# Mutating a nanobody against an Acetobacter Rha family regulator

The target was a Rha family transcriptional regulator from Acetobacter.

Target sequence: MSVACSIIDGLGGTRPAAKQFGLPPSTVQSWKKSGFIPVTRILLVEKITGIPREELRPDLFSRTTQETQG

Starting nanobody, numbered sequentially along the chain: QVQLVESGGGLAQAGGSLRLSCAASGRISDDNPFAWFRQPPGKEREFVAAGNWALGITYYADSVKGRFTISRDNAKNTVYLQMNSLKPEDTAVYYCAALVYDDDDPLSYERYWGQGTQVTVSS

Predicted starting complex, target first:
């Protein structure tokens, strides 16, 4: 199961997840279909779920460069 | 700023239980998400569980779902990880983390880490 599928299912499915993200259900469903959360939505998902960006998209974020605000 | 202090780690037998605590102090509220991570010996740190109690959200990695429960006592500003049905594979240093957003830049935030607490599960 992809990271996107796991997150959406963990939030109770596409419609409950979409409600929490403030997005249309079709947008959130497309993440399940593609298997990943688009880079433009990573910060939103991290804020809502607490799952760090490095786990959501390890291809885009490194564990050794955890961001500090600067 | 935020400080996190984990406790409750130790030695357990397979099939046993432990409860970890993460005491938070500083500028933290109940809408800041918390997460537990673990780092098994010789492996990369991995996600375990997360919660946002202002939104009523909890979320678990597949490897711990049904065995571990994340919870929060807002009066004590403390997050817990109840670990049941422990396996040797659960042996790791467990870290809690909190995500704190910057009011001046809502697209940026800081993640604060505790020092870690060792959990060892023997077969």
């Amino acid at each position: 199961m992809s990271v996107a599928c796991s997150i959406i299912d963990g939030l109770g499915g596409t419609r409950p997840a979409a409600k929490q993200f403030g997005l249309p259900p079709s947008t959130v469903q497309s993440w399940k279909k593609s298997g990943f959360i688009p880079v433009t939505r990573i910060l939103l998902v991290e804020k809502i779920t607490g799952i760090p960006r490095e786990e959501l998209r390890p291809d885009l974020f490194s564990r050794t460069t955890q961001e500090t605000q600067g | 700023q935020v400080q996190l202090v984990e406790s409750g780690g130790g030695l357990a037998q397979a099939g046993g239980s432990l409860r970890l605590s993460c005491a938070a102090s500083g500028r933290i509220s109940d809408d800041n998400p918390f997460a537990w991570f673990r780092q098994p010996p010789g492996k990369e740190r991995e996600f375990v569980a997360a919660g946002n109690w202002a939104l009523g959200i909890t979320y678990y990695a597949d490897s711990v779902k049904g065995r571990f429960t994340i919870s929060r006592d807002n009066a004590k500003n403390t997050v817990y990880l109840q670990m049941n049905s422990l396996k040797p594979e659960d042996t790791a240093v467990y870290y809690c983390a909190a995500l704190v957003y910057d009011d001046d830049d809502p697209l940026s935030y800081e993640r604060y880490w505790g020092q870690g607490t060792q959990v060892t599960v023997s077969s």

None of these nanobodies was made or tested, so every structure and binding effect here is a prediction.

## Asp105 to Met

Changing the nanobody's Asp105 to Met was predicted to be harmless but no help. Neither side chain made lasting contact with the target from this spot in the CDR3 loop, which may be why removing the charge mattered so little. The starting design remained the current lead.

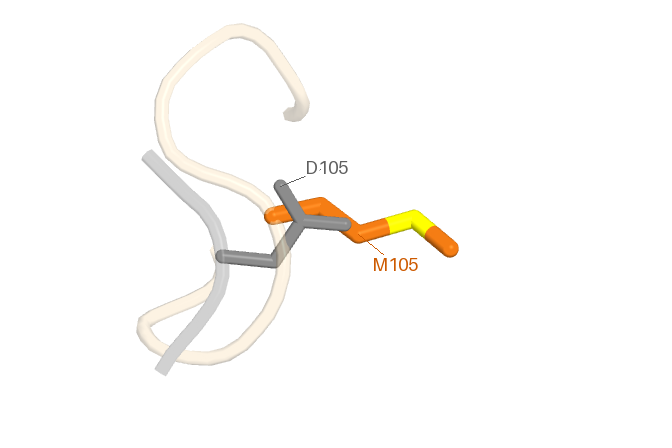
Asp105 to Met, with the old side chain in gray overlaid on the new in orange; target residues, blue in other close-ups, are too distant to appear. Here and below, any dashes link polar atoms that lie close in one sampled model; the text counts only contacts that most of the models share.

## Leu55 to Ile

The Leu55 to Ile mutant, in CDR2, ranked far better and became the current lead. Leucine had rested against the target's Ile48, while isoleucine also reached Leu11 and Gln20. The two side chains are equal in size, but isoleucine branches closer to the backbone, a shape that probably suited this largely nonpolar patch.

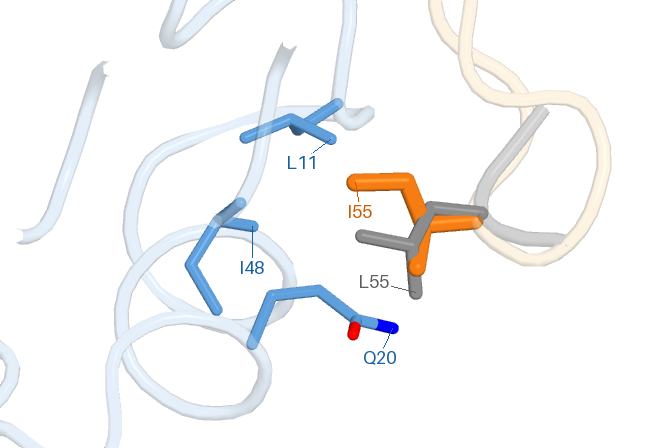
Leu55 to Ile, overlaid on the new pose beside target Leu11, Gln20 and Ile48.

## Ala50 to Gly, Leu107 to Asp and Tyr109 to Arg

Together, Ala50 to Gly, Leu107 to Asp and Tyr109 to Arg were predicted to be very damaging. In the current lead, Ala50 of CDR2 sat against target Ile51. In CDR3, Leu107 grazed target Lys47, and Tyr109 lay on Glu46 and Lys47, hydrogen-bonding to the glutamate. The mutant could not be placed reliably on the target, and no single mutation could be blamed.

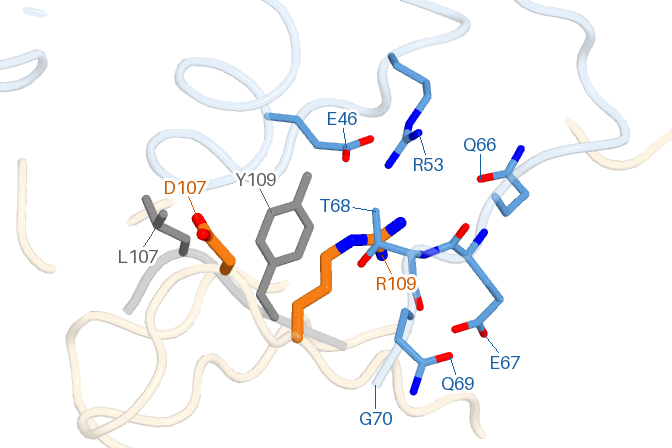
Tyr109 to Arg and Leu107 to Asp, laid onto the earlier pose with target Glu46, Arg53 and Gln66 through Gly70.

## Tyr109 to Asp

With only Tyr109 changed to Asp, the nanobody was expected to be a far weaker binder. Aspartate kept neither the hydrogen bond to target Glu46 nor the packing on Glu46 and Lys47, and the nanobody's Pro106 lost its backbone hydrogen bond to Lys47. The new side chain was probably too short, and its negative charge a poor match for Glu46.

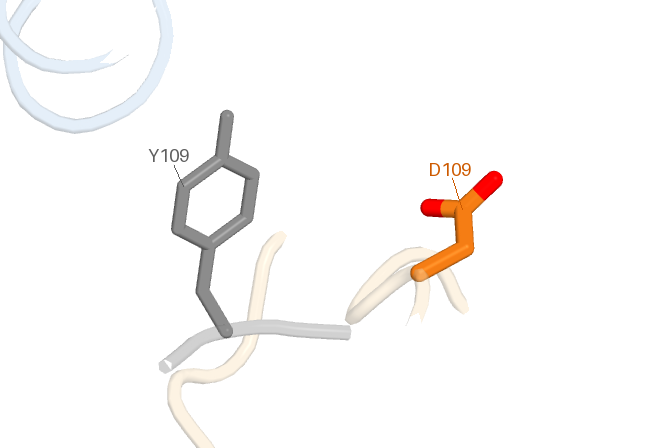
Tyr109 to Asp, overlaid on the new pose with no target residue near enough to draw.

## Leu99 to Ile

Leu99 to Ile, in CDR3, was predicted to be advantageous and joined Ile55 in the current lead. Leucine had touched the target's Lys47, whereas isoleucine lay against both Glu46 and Lys47. These charged residues have hydrocarbon stems that a nonpolar neighbor can cover. The nanobody's Arg111 also gained a hydrogen bond to the backbone of target Gly50, and Ala50 settled against that glycine, so some of the benefit may have been indirect.

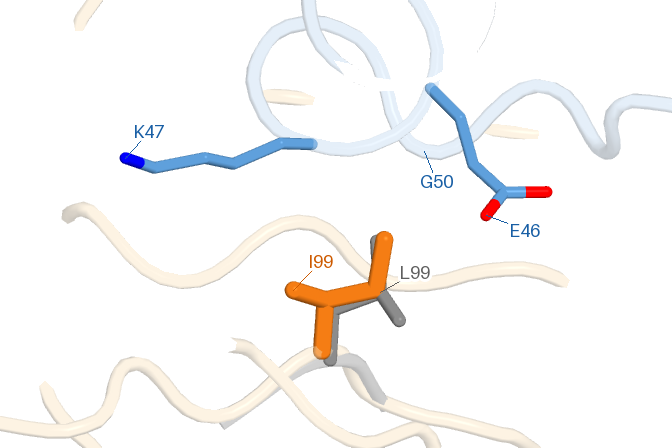
Leu99 to Ile beside target Glu46, Lys47 and Gly50.

## Ile55 to Val

Ile55 to Val was predicted to be tolerated, ranking about level with the current lead, which kept isoleucine. Valine met the same target residues: Leu11, Gln20 and Ile48. Both side chains branch at the beta carbon and leucine does not, suggesting that shape counted for more than size here.

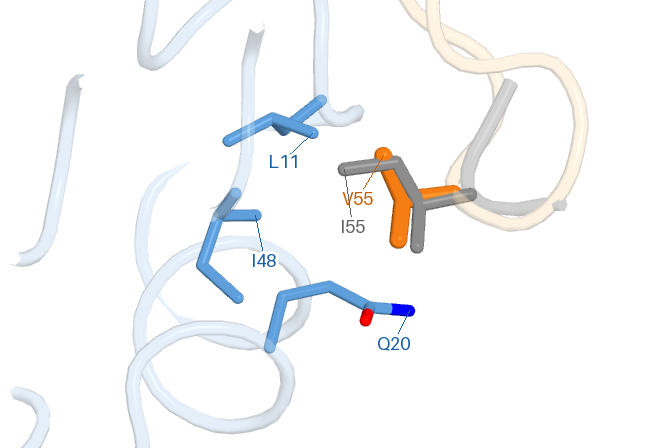
Ile55 to Val with target Leu11, Gln20 and Ile48.

## Pro33 to Gly, Ile99 to Val and Leu107 to Asp

The mutant combining Pro33 to Gly, Ile99 to Val and Leu107 to Asp ranked far worse. Pro33, in CDR1, had nestled against target Thr49 and Gly50, but glycine only brushed Gly50. Val99 merely grazed the target, Asp107 had no stable partner, and the nanobody's Tyr101 and Tyr109 lost hydrogen bonds to the target backbone. Smaller side chains may have loosened the interface, though the mutations' effects could not be separated.

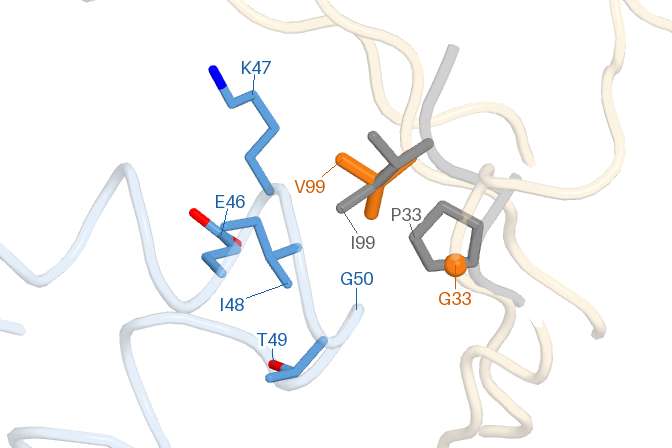
Pro33 to Gly and Ile99 to Val along target Glu46 through Gly50.

## Arg111 to Lys

Arg111 to Lys, in CDR3, was predicted to be harmful. Lysine preserved the salt bridge to target Glu46 but lost the hydrogen bond to the Gly50 backbone. Charge alone apparently fell short, perhaps because arginine's broad guanidinium group could serve both partners at once.

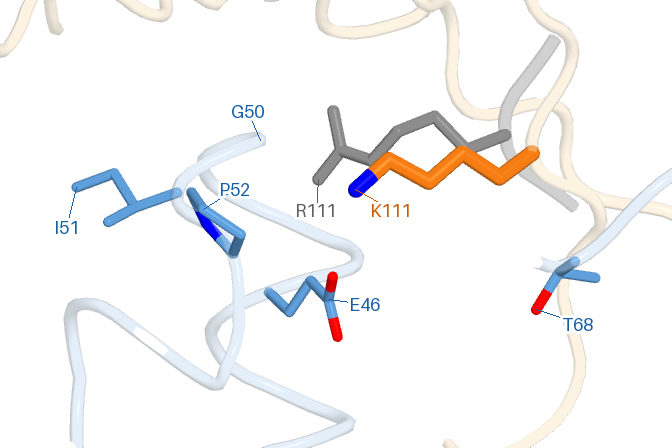
Arg111 to Lys near target Glu46, Gly50, Ile51 and Pro52.

## Tyr59 to Ile, Ile99 to Met and Tyr101 to Asp

A nanobody carrying Tyr59 to Ile, Ile99 to Met and Tyr101 to Asp was predicted to bind far worse. Tyr59 of CDR2 had covered target Val3 and Ile51, and Ile99 had lain on Glu46 and Lys47. Tyr101 of CDR3 had leaned on Lys47 and hydrogen-bonded to its backbone. No trustworthy complex emerged for the mutant, so the fate of those contacts was unknown.

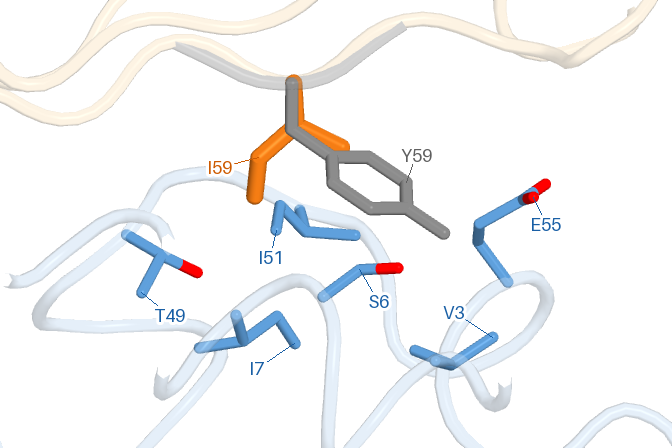
Tyr59 to Ile, laid onto the earlier pose near target Val3, Ser6, Ile7 and Ile51.

## Pro33 to Ala, Gly56 to Tyr and Tyr101 to Thr

Pro33 to Ala, Gly56 to Tyr and Tyr101 to Thr were jointly predicted to be very harmful. Ala33 only skimmed the target, and Thr101 still touched target Lys47 but lacked the backbone hydrogen bond. In CDR2, Tyr56 brushed target Gly10 just as glycine had. The losses at positions 33 and 101 were plausible causes, but neither was isolated.

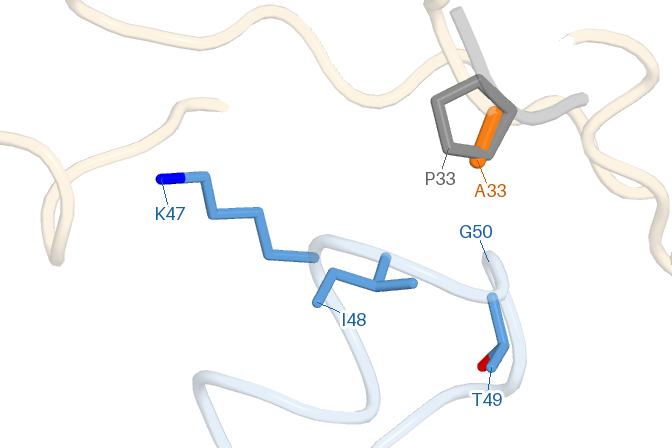
Pro33 to Ala facing target Lys47, Ile48, Thr49 and Gly50.

## Ala50 to Ile

The Ala50 to Ile mutant ranked far worse. Alanine's methyl group had fitted against target Gly50 and Ile51, and with isoleucine there was no dependable binding arrangement. The two proteins probably approached too closely here to admit a bulky side chain.

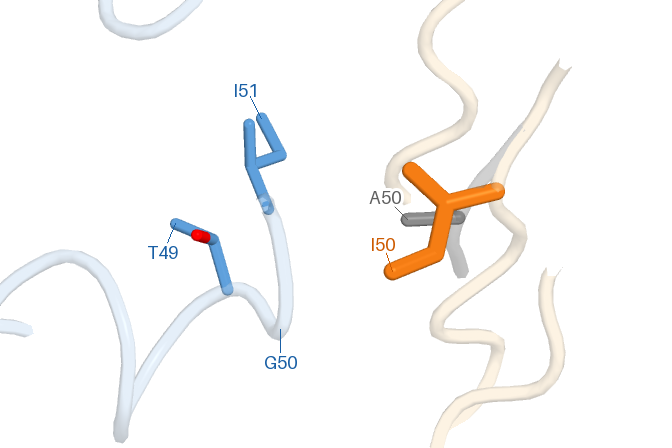
Nanobody Ala50 to Ile opposite target Thr49, Gly50 and Ile51.

## Ile55 to Leu, Tyr59 to Arg and Tyr109 to Asp

Combining Ile55 to Leu, Tyr59 to Arg and Tyr109 to Asp was expected to give a much weaker binder. Its position on the target was too uncertain to read contacts from. Leu55 and Asp109 had each fared poorly in single comparisons, so the result said little about Arg59, which put a charge where tyrosine had met the target's nonpolar Val3 and Ile51.

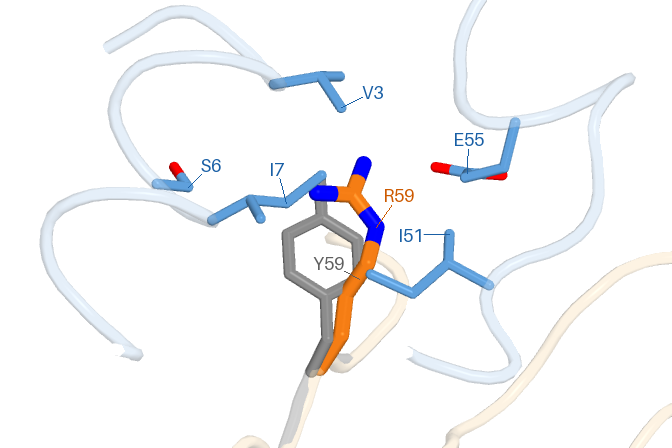
Tyr59 to Arg, laid onto the earlier pose with target Val3, Ser6, Ile7, Ile51 and Glu55.

## Arg111 to Ser

Arg111 to Ser was predicted to be severely damaging. The short, neutral serine gave up both the salt bridge to target Glu46 and the hydrogen bond to the Gly50 backbone. Lysine had kept the salt bridge and cost less, which suggested that each interaction contributed.

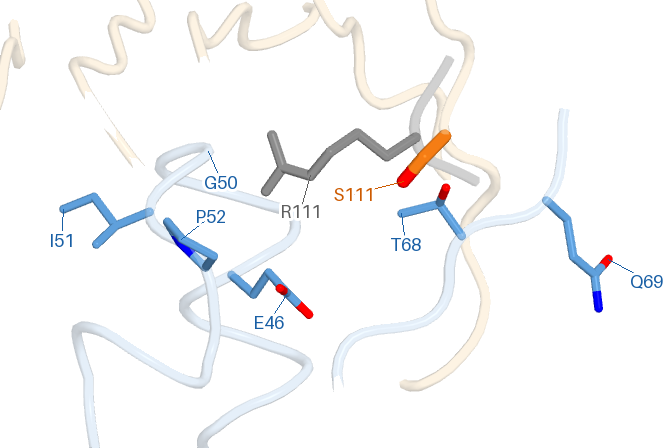
Arg111 to Ser near target Glu46, Gly50, Ile51 and Pro52.

## Gly56 to Ala, Ile99 to Arg and Tyr101 to Ser

The mutant with Gly56 to Ala, Ile99 to Arg and Tyr101 to Ser was predicted to bind much worse. Arg99 formed a new salt bridge with target Glu46, but Ser101 let go of Lys47, and the nanobody's Arg111 lost its hydrogen bond to target Gly50. Position 56 still only grazed Gly10. Whatever the added charge pair offered, it seemed unable to offset the losses.

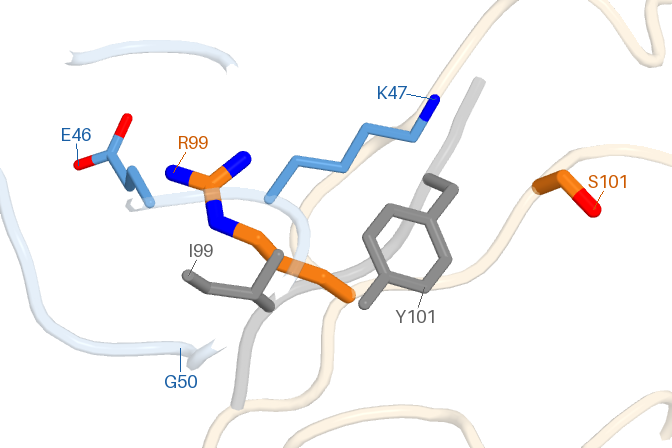
Ile99 to Arg and Tyr101 to Ser with target Glu46, Lys47 and Gly50.

## Pro33 to Leu, Ala35 to Ser and Ile57 to Thr

Pro33 to Leu, Ala35 to Ser and Ile57 to Thr together ranked far worse. In CDR1, Pro33 had sat on target Thr49 and Gly50, with Ala35 just reaching Gly50, while Ile57 of CDR2 had met Ile7 and Leu11. The mutant yielded no reliable complex. Crowding at position 33 or added polarity at 35 and 57 could have been responsible.

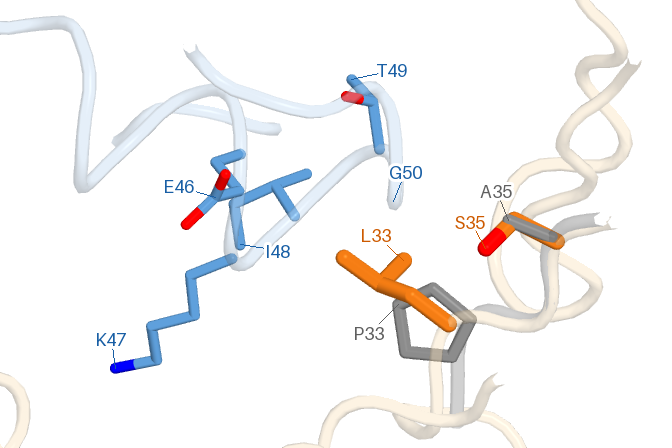
Pro33 to Leu and Ala35 to Ser, laid onto the earlier pose along target Glu46 through Gly50.

## Pro33 to Tyr

On its own, Pro33 to Tyr was predicted to be highly damaging. Proline's compact ring had tucked against target Thr49 and Gly50, and the tyrosine mutant could not be positioned with confidence. The aromatic ring probably lacked room, and the loop may also have missed proline's stiffness.

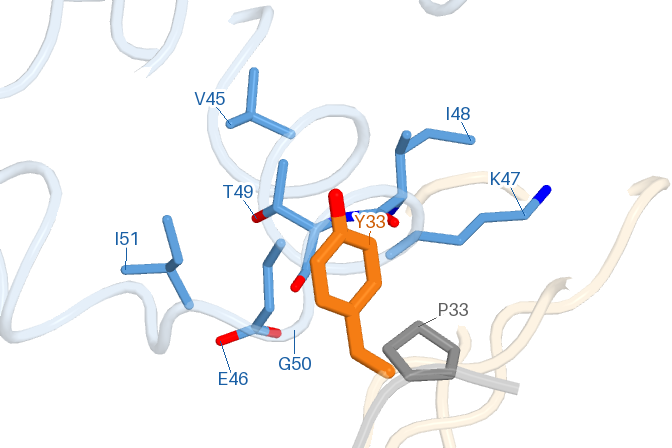
Pro33 to Tyr, laid onto the earlier pose beside target Val45 through Ile51.

## Ile57 to Phe, Asp102 to Tyr and Leu107 to Asp

Ile57 to Phe, Asp102 to Tyr and Leu107 to Asp were predicted to be helpful as a set, and all three entered the current lead. Phe57 kept isoleucine's contacts with target Ile7 and Leu11 and extended to Gly10, Thr49 and Ile51. The nanobody's framework Phe47 also reached Ile51, although Ile55 slipped off target Ile48.

In CDR3, position 102 had no lasting contact before or after, and position 107 still only brushed target Lys47. An aromatic ring filling a mostly hydrophobic patch was the likeliest explanation, but Phe57 was never tried alone.

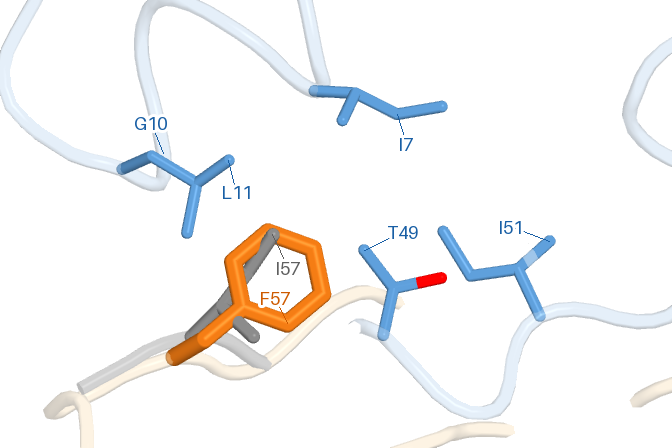
Ile57 to Phe among target Ile7, Gly10, Leu11, Thr49 and Ile51.

## Tyr101 to Gly

The Tyr101 to Gly mutant was expected to be a weaker binder than the current lead. Glycine scarcely touched target Lys47, losing both tyrosine's packing and the hydrogen bond to the lysine's backbone. The nanobody's Ile99 also came away from Glu46, and Tyr109 lost its bond to the backbone of target Leu43, so Tyr101 may have helped steady CDR3.

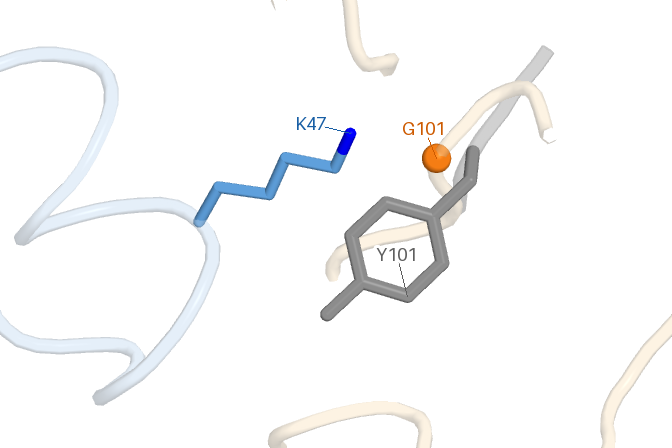
Tyr101 to Gly next to target Lys47.

## Ser108 to Leu

Ser108 to Leu was predicted to be neutral, and the current lead kept serine. Neither residue engaged the target consistently from this CDR3 position, so the added hydrophobic surface presumably had nothing to cover.

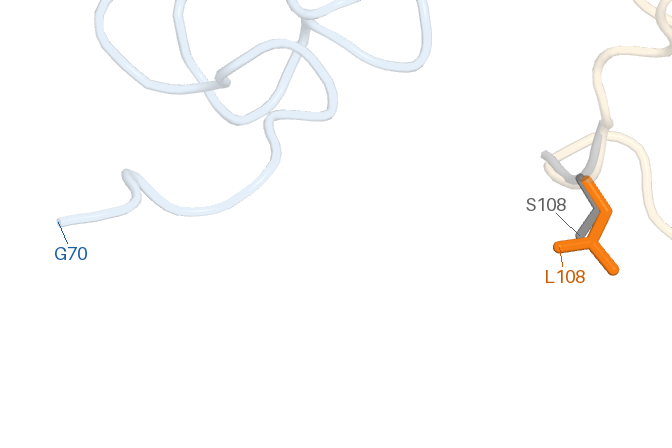
Ser108 to Leu with target Gly70.

## The final design and what the target favored

The best design carried Leu55 to Ile, Ile57 to Phe, Leu99 to Ile, Asp102 to Tyr and Leu107 to Asp. It ranked far better than the starting nanobody, and its interface was predicted with confidence.

Final sequence: QVQLVESGGGLAQAGGSLRLSCAASGRISDDNPFAWFRQPPGKEREFVAAGNWAIGFTYYADSVKGRFTISRDNAKNTVYLQMNSLKPEDTAVYYCAAIVYYDDDPDSYERYWGQGTQVTVSS

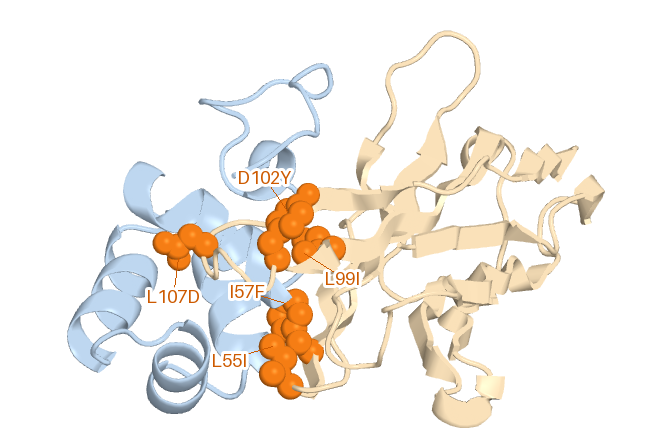
The final complex, with the target in pale blue, the nanobody in pale orange and the changed side chains as orange spheres.

Against the target patch around Ile7, Leu11 and Ile51, the predictions favored a hydrophobic CDR2. That meant a beta-branched Ile or Val at position 55 and probably Phe at 57, alongside Tyr59, which was never changed alone. Facing target Thr49 through Ile51, they favored the compact Pro33 and Ala50. The nanobody's Phe37, Glu44, Phe47 and Asn52 also made contacts but were never varied.

Along the target helix bearing Leu43, Glu46 and Lys47, the predictions favored packing combined with polar bonds. Ile suited nanobody position 99, tyrosines at 101 and 109 supplied both surface and hydrogen bonds, and Arg111 linked target Glu46 with the Gly50 backbone.

The predictions argued against bulk at nanobody positions 33 and 50, aspartate at 109, stripping the side chain from 101, and shortening Arg111, even to lysine. Hydrophobic side chains at 105 and 108, which made no lasting contact with the target, brought no predicted gain.